Biochemist: The target is an HTH-type FeoC domain-containing transcriptional regulator from Legionellaceae: MLLQIRDYIGRQGVVSTQQLAREFHLDLPALQPMLDLWVGKGIIRKCQEKANCQSTCFKCRIQSLEYYQYLS

The starting minibinder is: QDIIELFEAIAKKFSPKSRKAFSSLFDIIEDEGFEFSPELYDILREIAEEGDPEKMKQKIIEFIAKLIRENPDDDELLEKFDKNIDIILN

The predicted pose of the binder on its target:
């Protein structure tokens, strides 16, 4: 599970937490610690919507999606 | 001691195959000398009390990920954890 999530993000490049939850059939509370693990190891980074990955209007944050980017 | 009782109570909830994988996770933790924060102890108690098998599995993942994050690890150790987690989930 841990390694599969890492490898999946590597293939996608950028994923949302909702995409990961759907792909791996996990609740957000179970998913978040695994993402924090890979962030802590420098494998992925957290993007607050587009402000961190690619800037767009901050008013578009109504979707409440969190994204993670693979750092190779 | 209380940790051992929690592990045994949780192990009884599994099929024989999954129980063996869960016991292997405990052996890895013991061999590495990992310490449990109060948060990790609380998660173990929640697992022991969880009646929904799918929710219980998700809490086990949460426990292991937080344990690894709070303790030193390497690639070999991560592979051992992941192998046993995959058995429990299937």
């Amino acid at each position: 599970m841990l390694l599969q999530i890492r490898d999946y993000i590597g293939r996608q490049g950028v994923v949302s937490t909702q995409q990961l939850a759907r792909e791996f059939h996990l609740d957000l509370p179970a998913l978040q610690p695994m993402l924090d693990l890979w962030v802590g190891k420098g494998i992925i980074r957290k993007c607050q919507e587009k402000a961190n990955c690619q800037s767009t209007c901050f008013k578009c944050r109504i979707q409440s999606l969190e994204y993670y980017q693979y750092l190779s | 001691q209380d940790i051992i009782e929690l592990f045994e109570a949780i192990a009884k909830k599994f099929s024989p195959k999954s129980r063996k994988a869960f016991s292997s996770l405990f052996d890895i933790i013991e061999d590495e000398g990992f310490e449990f924060s109060p948060e990790l102890y609380d998660i173990l108690r929640e697992i022991a009390e969880e009646g929904d098998p799918e929710k219980m599995k998700q809490k086990i993942i949460e426990f292991i990920a937080k344990l690894i994050r709070e303790n030193p690890d390497d690639d070999e150790l991560l592979e051992k954890f992941d192998k046993n987690i995959d058995i429990i989930l299937n």

Structural biologist: Every structure and binding outcome here is computed rather than measured.

Biochemist: Take the binder substitutions E54->Y and Q58->V, in helix 4. E54 has no steady contact, while Q58 lies against target D27 and A30. True or false: this candidate is predicted to outperform the starting design.

Structural biologist: True, and it becomes the incumbent. The pose shifts: Y54 packs against target D27 and hydrogen-bonds to it, V58 meets P29, and binder I61 reaches P33, though binder D73 loses its salt bridge to K41. Tyrosine's reach plausibly helps, but the substitutions share the credit.

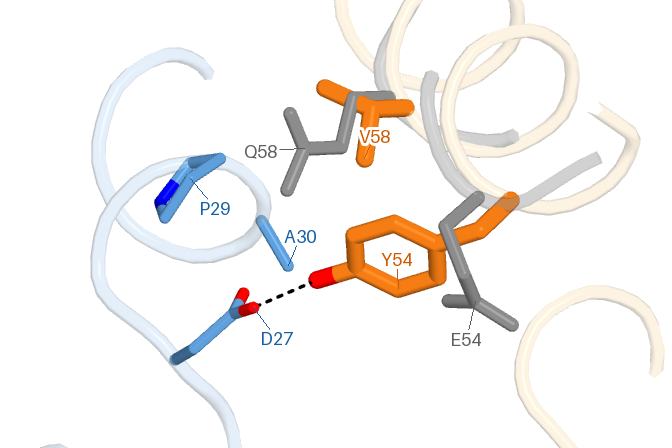
Q58->V and E54->Y near target D27, P29 and A30, with old side chains gray, new ones orange and target residues blue. Here and below, any dashes link polar atoms that lie close in one sampled model; only those that persist from model to model count as bonds in the text.

Biochemist: In helix 5, D82 hydrogen-bonds to the target's backbone at M1, L2 and L3, and D86 grazes M1. Do D82->Y and D86->N weaken the predicted interaction?

Structural biologist: Yes, greatly, and no reliable pose emerges. A bulky ring probably cannot copy aspartate's close approach to that backbone.

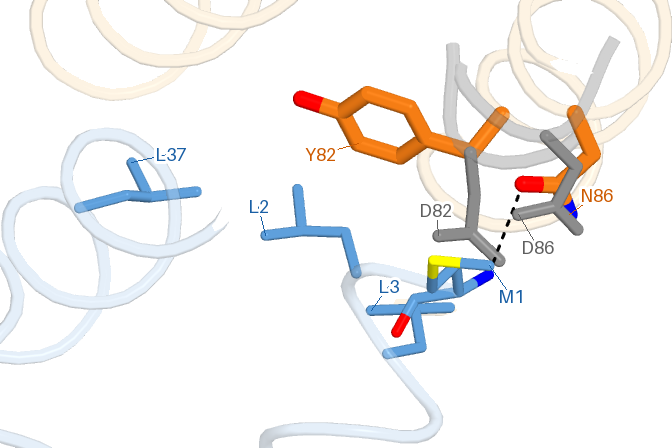
D82->Y and D86->N beside target M1, L2 and L3.

Biochemist: V58 touches target P29, A65 touches P33, and D82 holds the N-terminal backbone. With V58->Y, A65->G and D82->K, should we expect binding to be kept, gained or lost?

Structural biologist: Likely lost, by a wide margin, with the placement uncertain. Lysine cannot accept hydrogen bonds as aspartate does, and glycine may loosen the helix, but neither is tested alone.

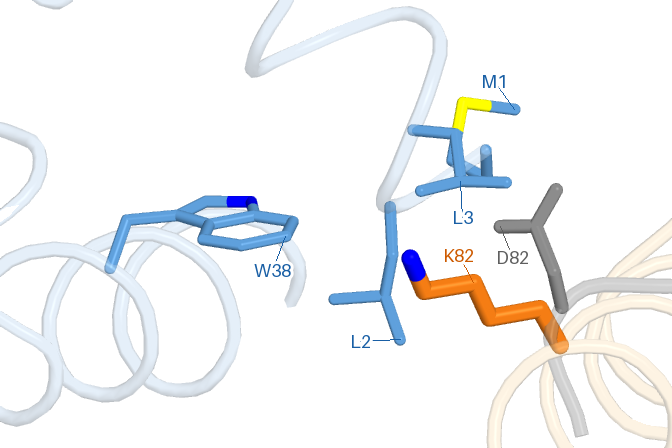
D82->K overlaid on the earlier pose, near target M1, L2, L3 and W38.

Biochemist: Consider V58->W and D82->M, at those same contacts with target P29 and the N-terminus. True or false: they are predicted to beat the incumbent.

Structural biologist: False, they fall far short, with no trustworthy arrangement. Methionine is a poor hydrogen-bond partner, and tryptophan may be too large.

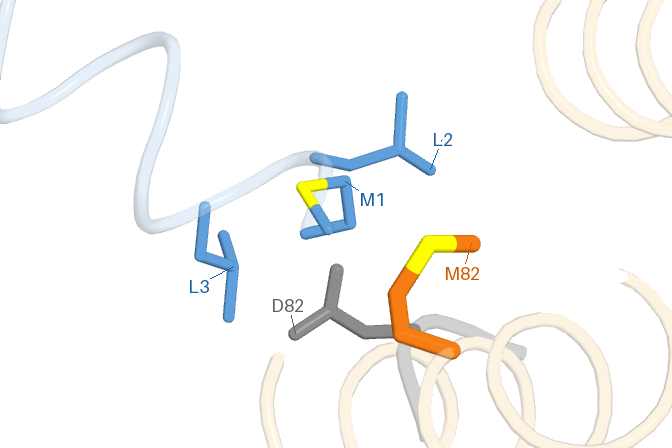
D82->M overlaid on the earlier pose, near target M1, L2 and L3.

Biochemist: I68 rests on target L37, E79 has no regular partner, and L89 brushes L26. Do I68->E, E79->D and L89->E weaken modelled binding?

Structural biologist: Yes. The binder shifts, leaving E68 only skimming target L37 and K41, and E89 without a partner. D79 reaches L3, but binder V58 and I61 leave P29 and P33. Putting charge against a leucine is a plausible cost.

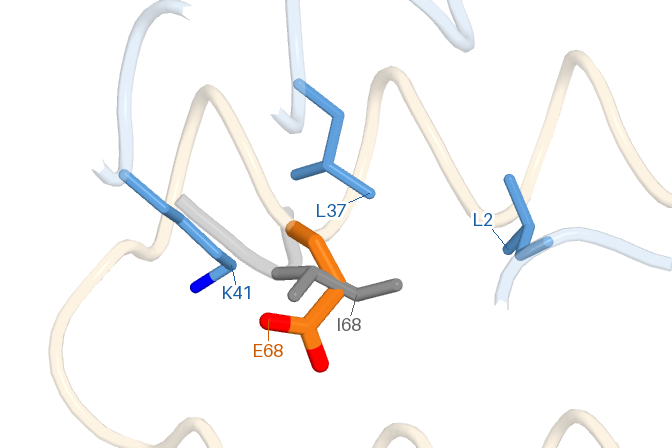
I68->E near target L2, L37 and K41.

Biochemist: I61 and A65 both sit on target P33. What is the forecast for I61->A with A65->L?

Structural biologist: A likely loss of binding, and the pose is unresolved. Moving bulk along the helix may leave a hollow at 61 and crowding at 65.

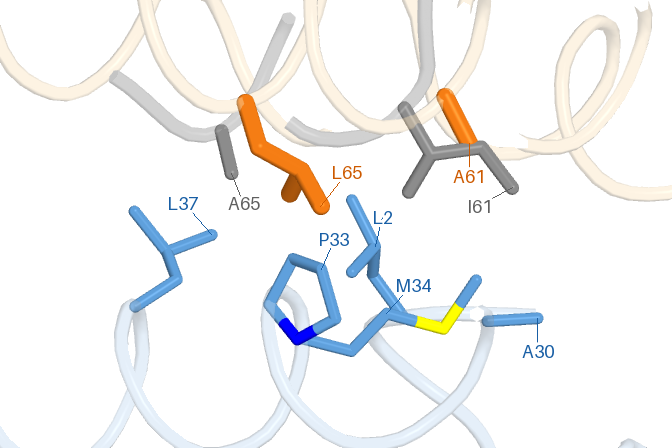
A65->L and I61->A near target P33, M34 and L37.

Biochemist: E62 meets target P33, and L78 nestles against L2, W38 and K41. True or false: E62->G with L78->K should outperform the incumbent.

Structural biologist: False, it is predicted to do much worse, without a dependable pose. Lysine would bring charge into a largely hydrophobic patch beside target K41, and glycine may destabilize helix 4.

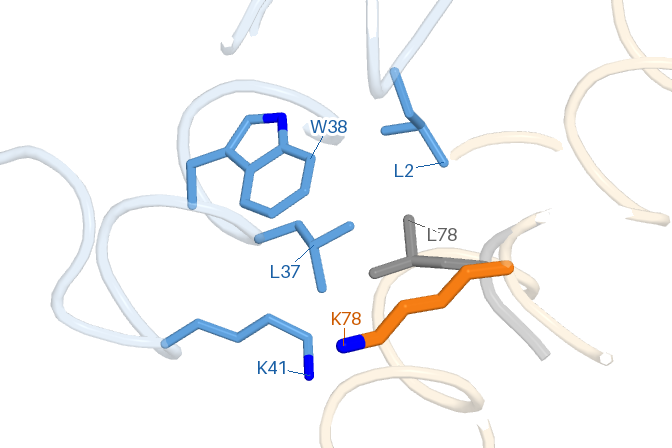
L78->K overlaid on the earlier pose, near target L2, W38 and K41.

Biochemist: Back at the pair on target P33, do I61->W and A65->Y weaken the computed interaction?

Structural biologist: Yes, severely, and the binder finds no convincing position. Large rings probably keep helix 4 from lying close to the target.

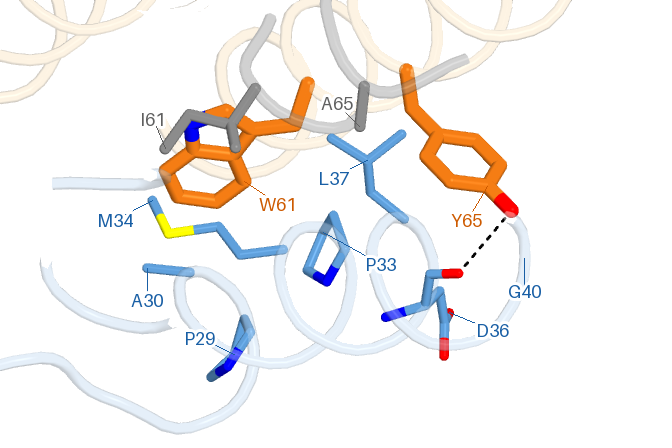
I61->W and A65->Y near target A30, P33, M34 and L37.

Biochemist: V58 contacts target P29, while D86 just reaches M1. Would V58->S with D86->E be expected to keep, gain or lose binding?

Structural biologist: Lose it. S58 still meets P29 and E86 packs against M1, while binder L78 slips off K41. Serine offers proline less nonpolar surface, which may matter.

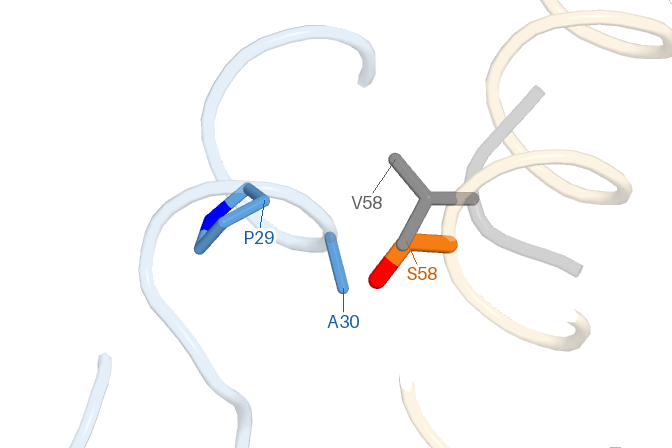
V58->S near target P29 and A30.

Biochemist: I10, in helix 1, makes no lasting target contact, and R69 leans on target L37. True or false: I10->A with R69->L is predicted to come out ahead.

Structural biologist: True, and this is the new incumbent. L69 covers target L37 and G40, and binder L89 settles against L26. Leucine plausibly suits that surface and removes a positive charge near target K41. A10 stays off the interface, though it could act indirectly.

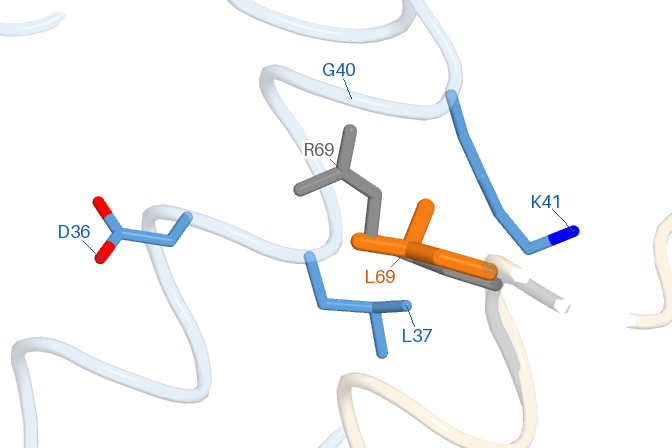
R69->L near target D36, L37, G40 and K41.

Biochemist: I61 now touches target P33 and M34, and E62 touches P33. Do I61->F and E62->D weaken predicted binding?

Structural biologist: Yes, sharply. F61 adds target A30, but D62 hardly reaches P33. Binder L78 loses L2, and D82 loses its hydrogen bond to L3. The ring may gain local contact at the expense of helix 5's fit.

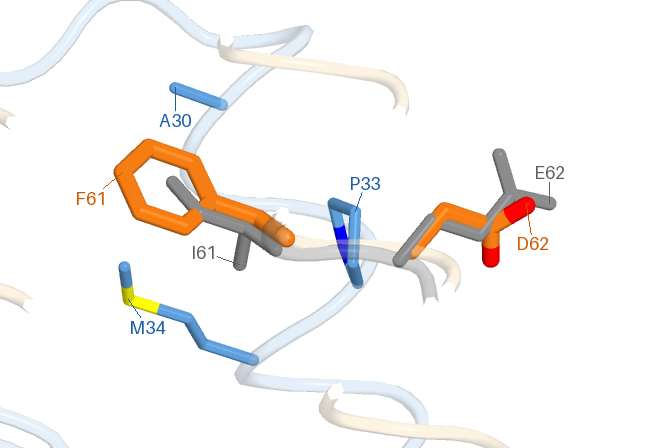
I61->F and E62->D near target A30, P33 and M34.

Biochemist: I68 lies on target L37, and D82 bonds to the N-terminal backbone. How should I68->F with D82->Y fare?

Structural biologist: Expect a large loss of binding. F68 trades L37 for a backbone hydrogen bond to target K41, and Y82 touches L2 without aspartate's hydrogen bonds. Salt bridges form to target K41 and R6, but apparently cannot compensate.

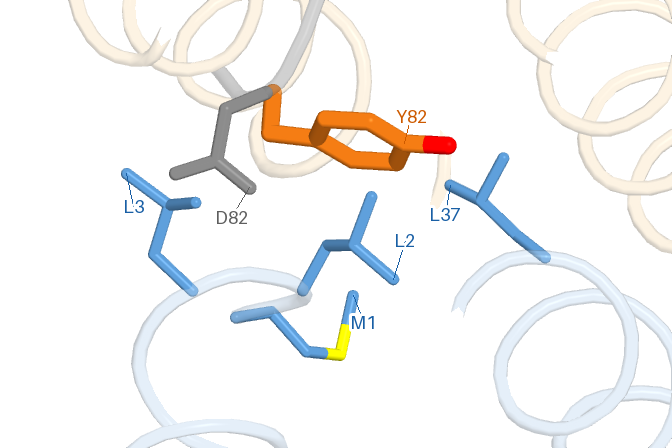
D82->Y near target M1, L2 and L3.

Biochemist: Y54 hydrogen-bonds to target D27, D82 to the backbone of M1 through L3, and D86 to that of M1. True or false: Y54->R, D82->K and D86->V should improve on the incumbent.

Structural biologist: False, predicted binding is far poorer and the pose indeterminate. Arginine could in principle pair with D27, but losing both aspartates probably releases the target's N-terminus.

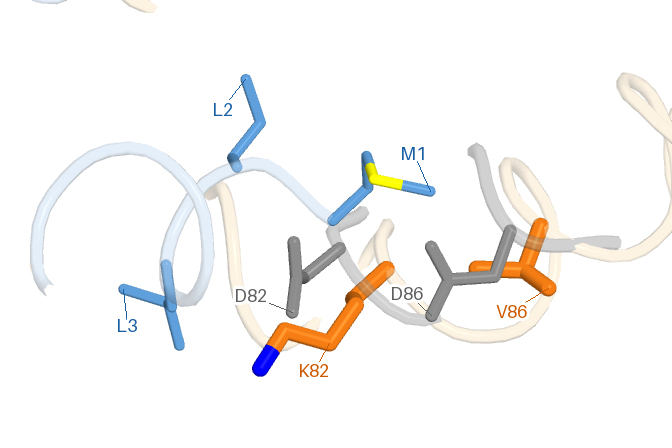
D82->K and D86->V overlaid on the earlier pose, near target M1, L2 and L3.

Biochemist: I61 covers target P33 and M34, and L78 contacts L2, L3, W38 and K41. Do I61->V and L78->I weaken the modelled interaction?

Structural biologist: No, it tightens, and this candidate takes over. V61 keeps both partners, I78 keeps all but K41, and binder A65 gains L37. These modest changes of shape may let the helices seat better, though their effects cannot be separated.

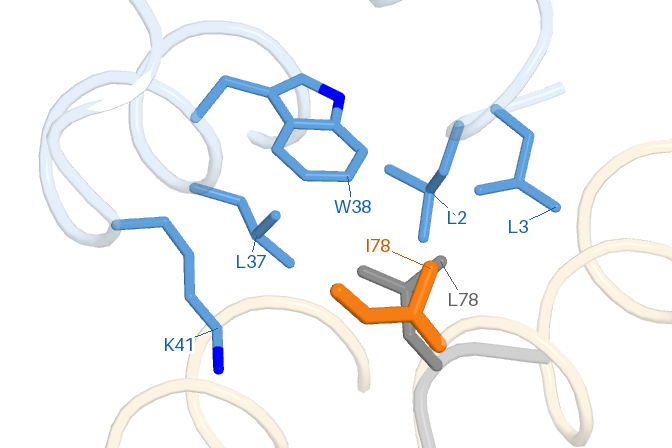
L78->I near target L2, L3, W38 and K41.

Biochemist: I28, in helix 2, has no steady target contact, and I68 sits on target L37. Is I28->L with I68->L likely to keep, gain or lose binding?

Structural biologist: Likely to lose it. L68 retains L37 and adds a backbone hydrogen bond to target K41, while L28 remains uninvolved. Other contacts come and go without clearly explaining the decline.

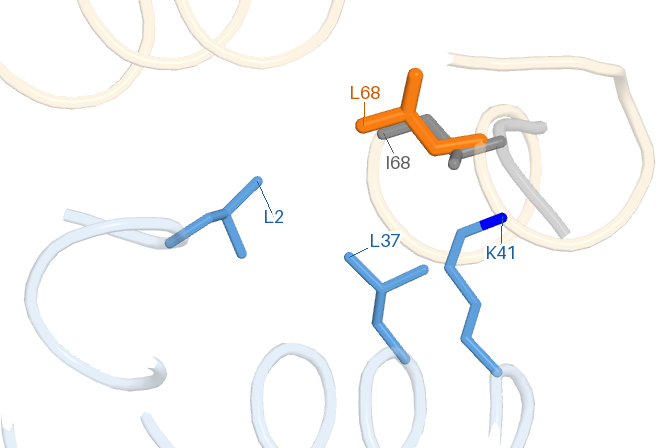
I68->L near target L2, L37 and K41.

Biochemist: Now take F14->L, I68->L and D82->S. F14 is a loop residue with no regular target contact, I68 meets target L37, and D82 bonds to the backbone of M1 through L3. True or false: the candidate is predicted to surpass the incumbent.

Structural biologist: True, and it replaces it. S82 hydrogen-bonds to the target backbone at M1 and L2, suggesting that a small polar residue suffices. L68 behaves as before, L14 stays off the interface, and binder L69 and D73 engage target K41. Since I68->L also appears in a losing candidate, it cannot simply take the credit.

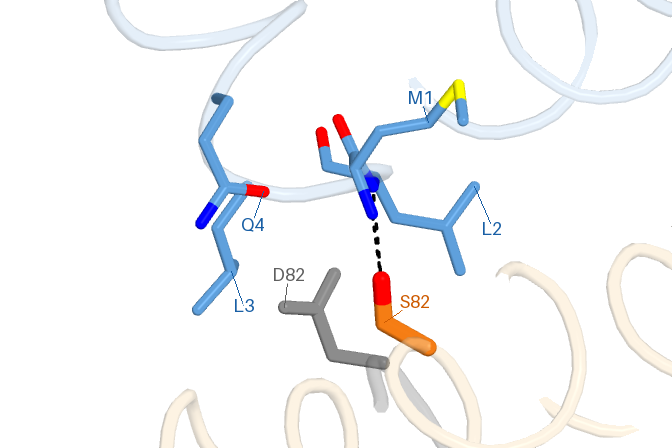
D82->S near target M1, L2, L3 and Q4.

Biochemist: Y54 packs against and hydrogen-bonds to target D27, and A65 touches P33. Do Y54->E and A65->F weaken predicted binding?

Structural biologist: Yes, by a lot. E54 loses D27, whose charge it shares. F65 reaches target L2, P33 and M34, but binder V58, V61 and L69 each lose a partner, as though the ring props the helix away.

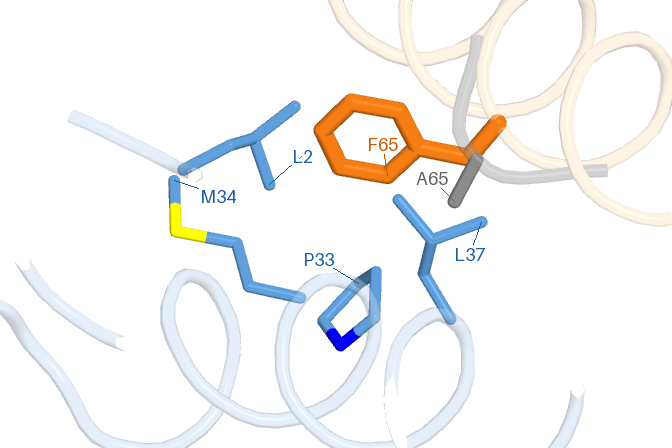
A65->F near target L2, P33, M34 and L37.

Biochemist: Neither L40, in the binder's helix 3, nor its loop residue G51 steadily touches the target. What is expected of L40->Q with G51->P?

Structural biologist: Weaker binding. Neither new residue engages the target, so contacts offer no explanation. The binder's own fold may suffer.

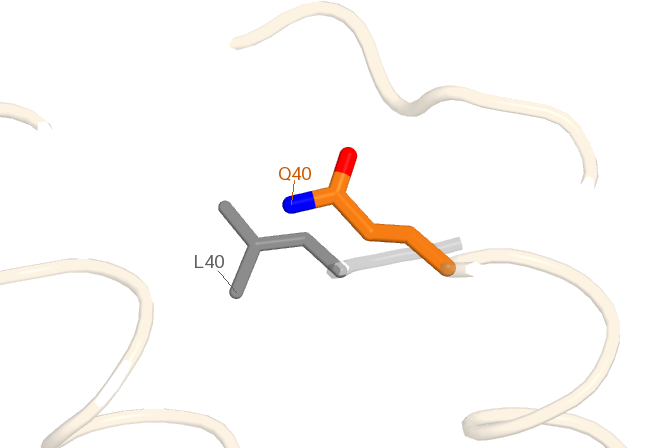
L40->Q, with no target residue close enough to show.

Biochemist: E76 and L77, in helix 5, also lack steady target contacts. True or false: E76->K with L77->T should outperform the incumbent.

Structural biologist: False, it is predicted to underperform. Neither gains a partner, although binder I85 picks up target L2. Threonine may support the helix less well, but that is conjecture.

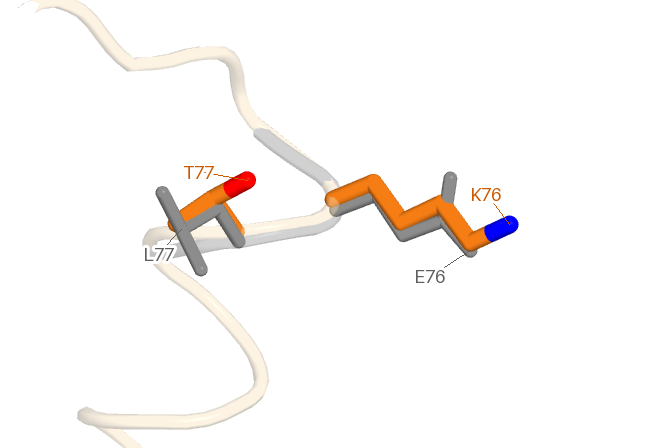
E76->K and L77->T, with no target residue near enough to draw.

Biochemist: Which design is best overall?

Structural biologist: The incumbent, carrying I10->A, F14->L, E54->Y, Q58->V, I61->V, I68->L, R69->L, L78->I and D82->S. Its modelled interface is confident, and it is predicted to bind far better than the starting design: QDIIELFEAAAKKLSPKSRKAFSSLFDIIEDEGFEFSPELYDILREIAEEGDPYKMKVKIVEFIAKLLLENPDDDELIEKFSKNIDIILN

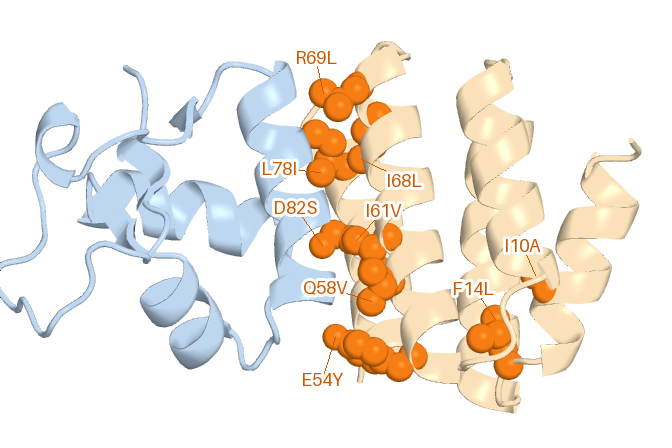
The final complex, with the target pale blue, the binder pale orange and side chains that differ from the start as orange spheres.

Biochemist: What does this target want from a binder?

Structural biologist: The predictions favor a close, mostly aliphatic fit along binder helix 4. Y54 supplies packing and a hydrogen bond at target D27. Valines at 58 and 61 and a small alanine at 65 cover P29, A30, P33 and M34, while leucines at 68 and 69 cover L37, with L69 extending to G40 and K41.

On helix 5, they favor a branched hydrophobic residue at 78 against target L2, L3 and W38. Position 82 needs a short hydrogen-bonding side chain, serine or aspartate, for the N-terminal backbone, supported by D86 at M1. Binder D73 and D75 add salt bridges to target K41 and R6.

They disfavor aromatic rings at 61 and 65, charge at 68 or 78, and long or bulky residues at 82, and changes away from the interface can also cost predicted binding. Because the substitutions all come in groups, these preferences are inferences from patterns across candidates.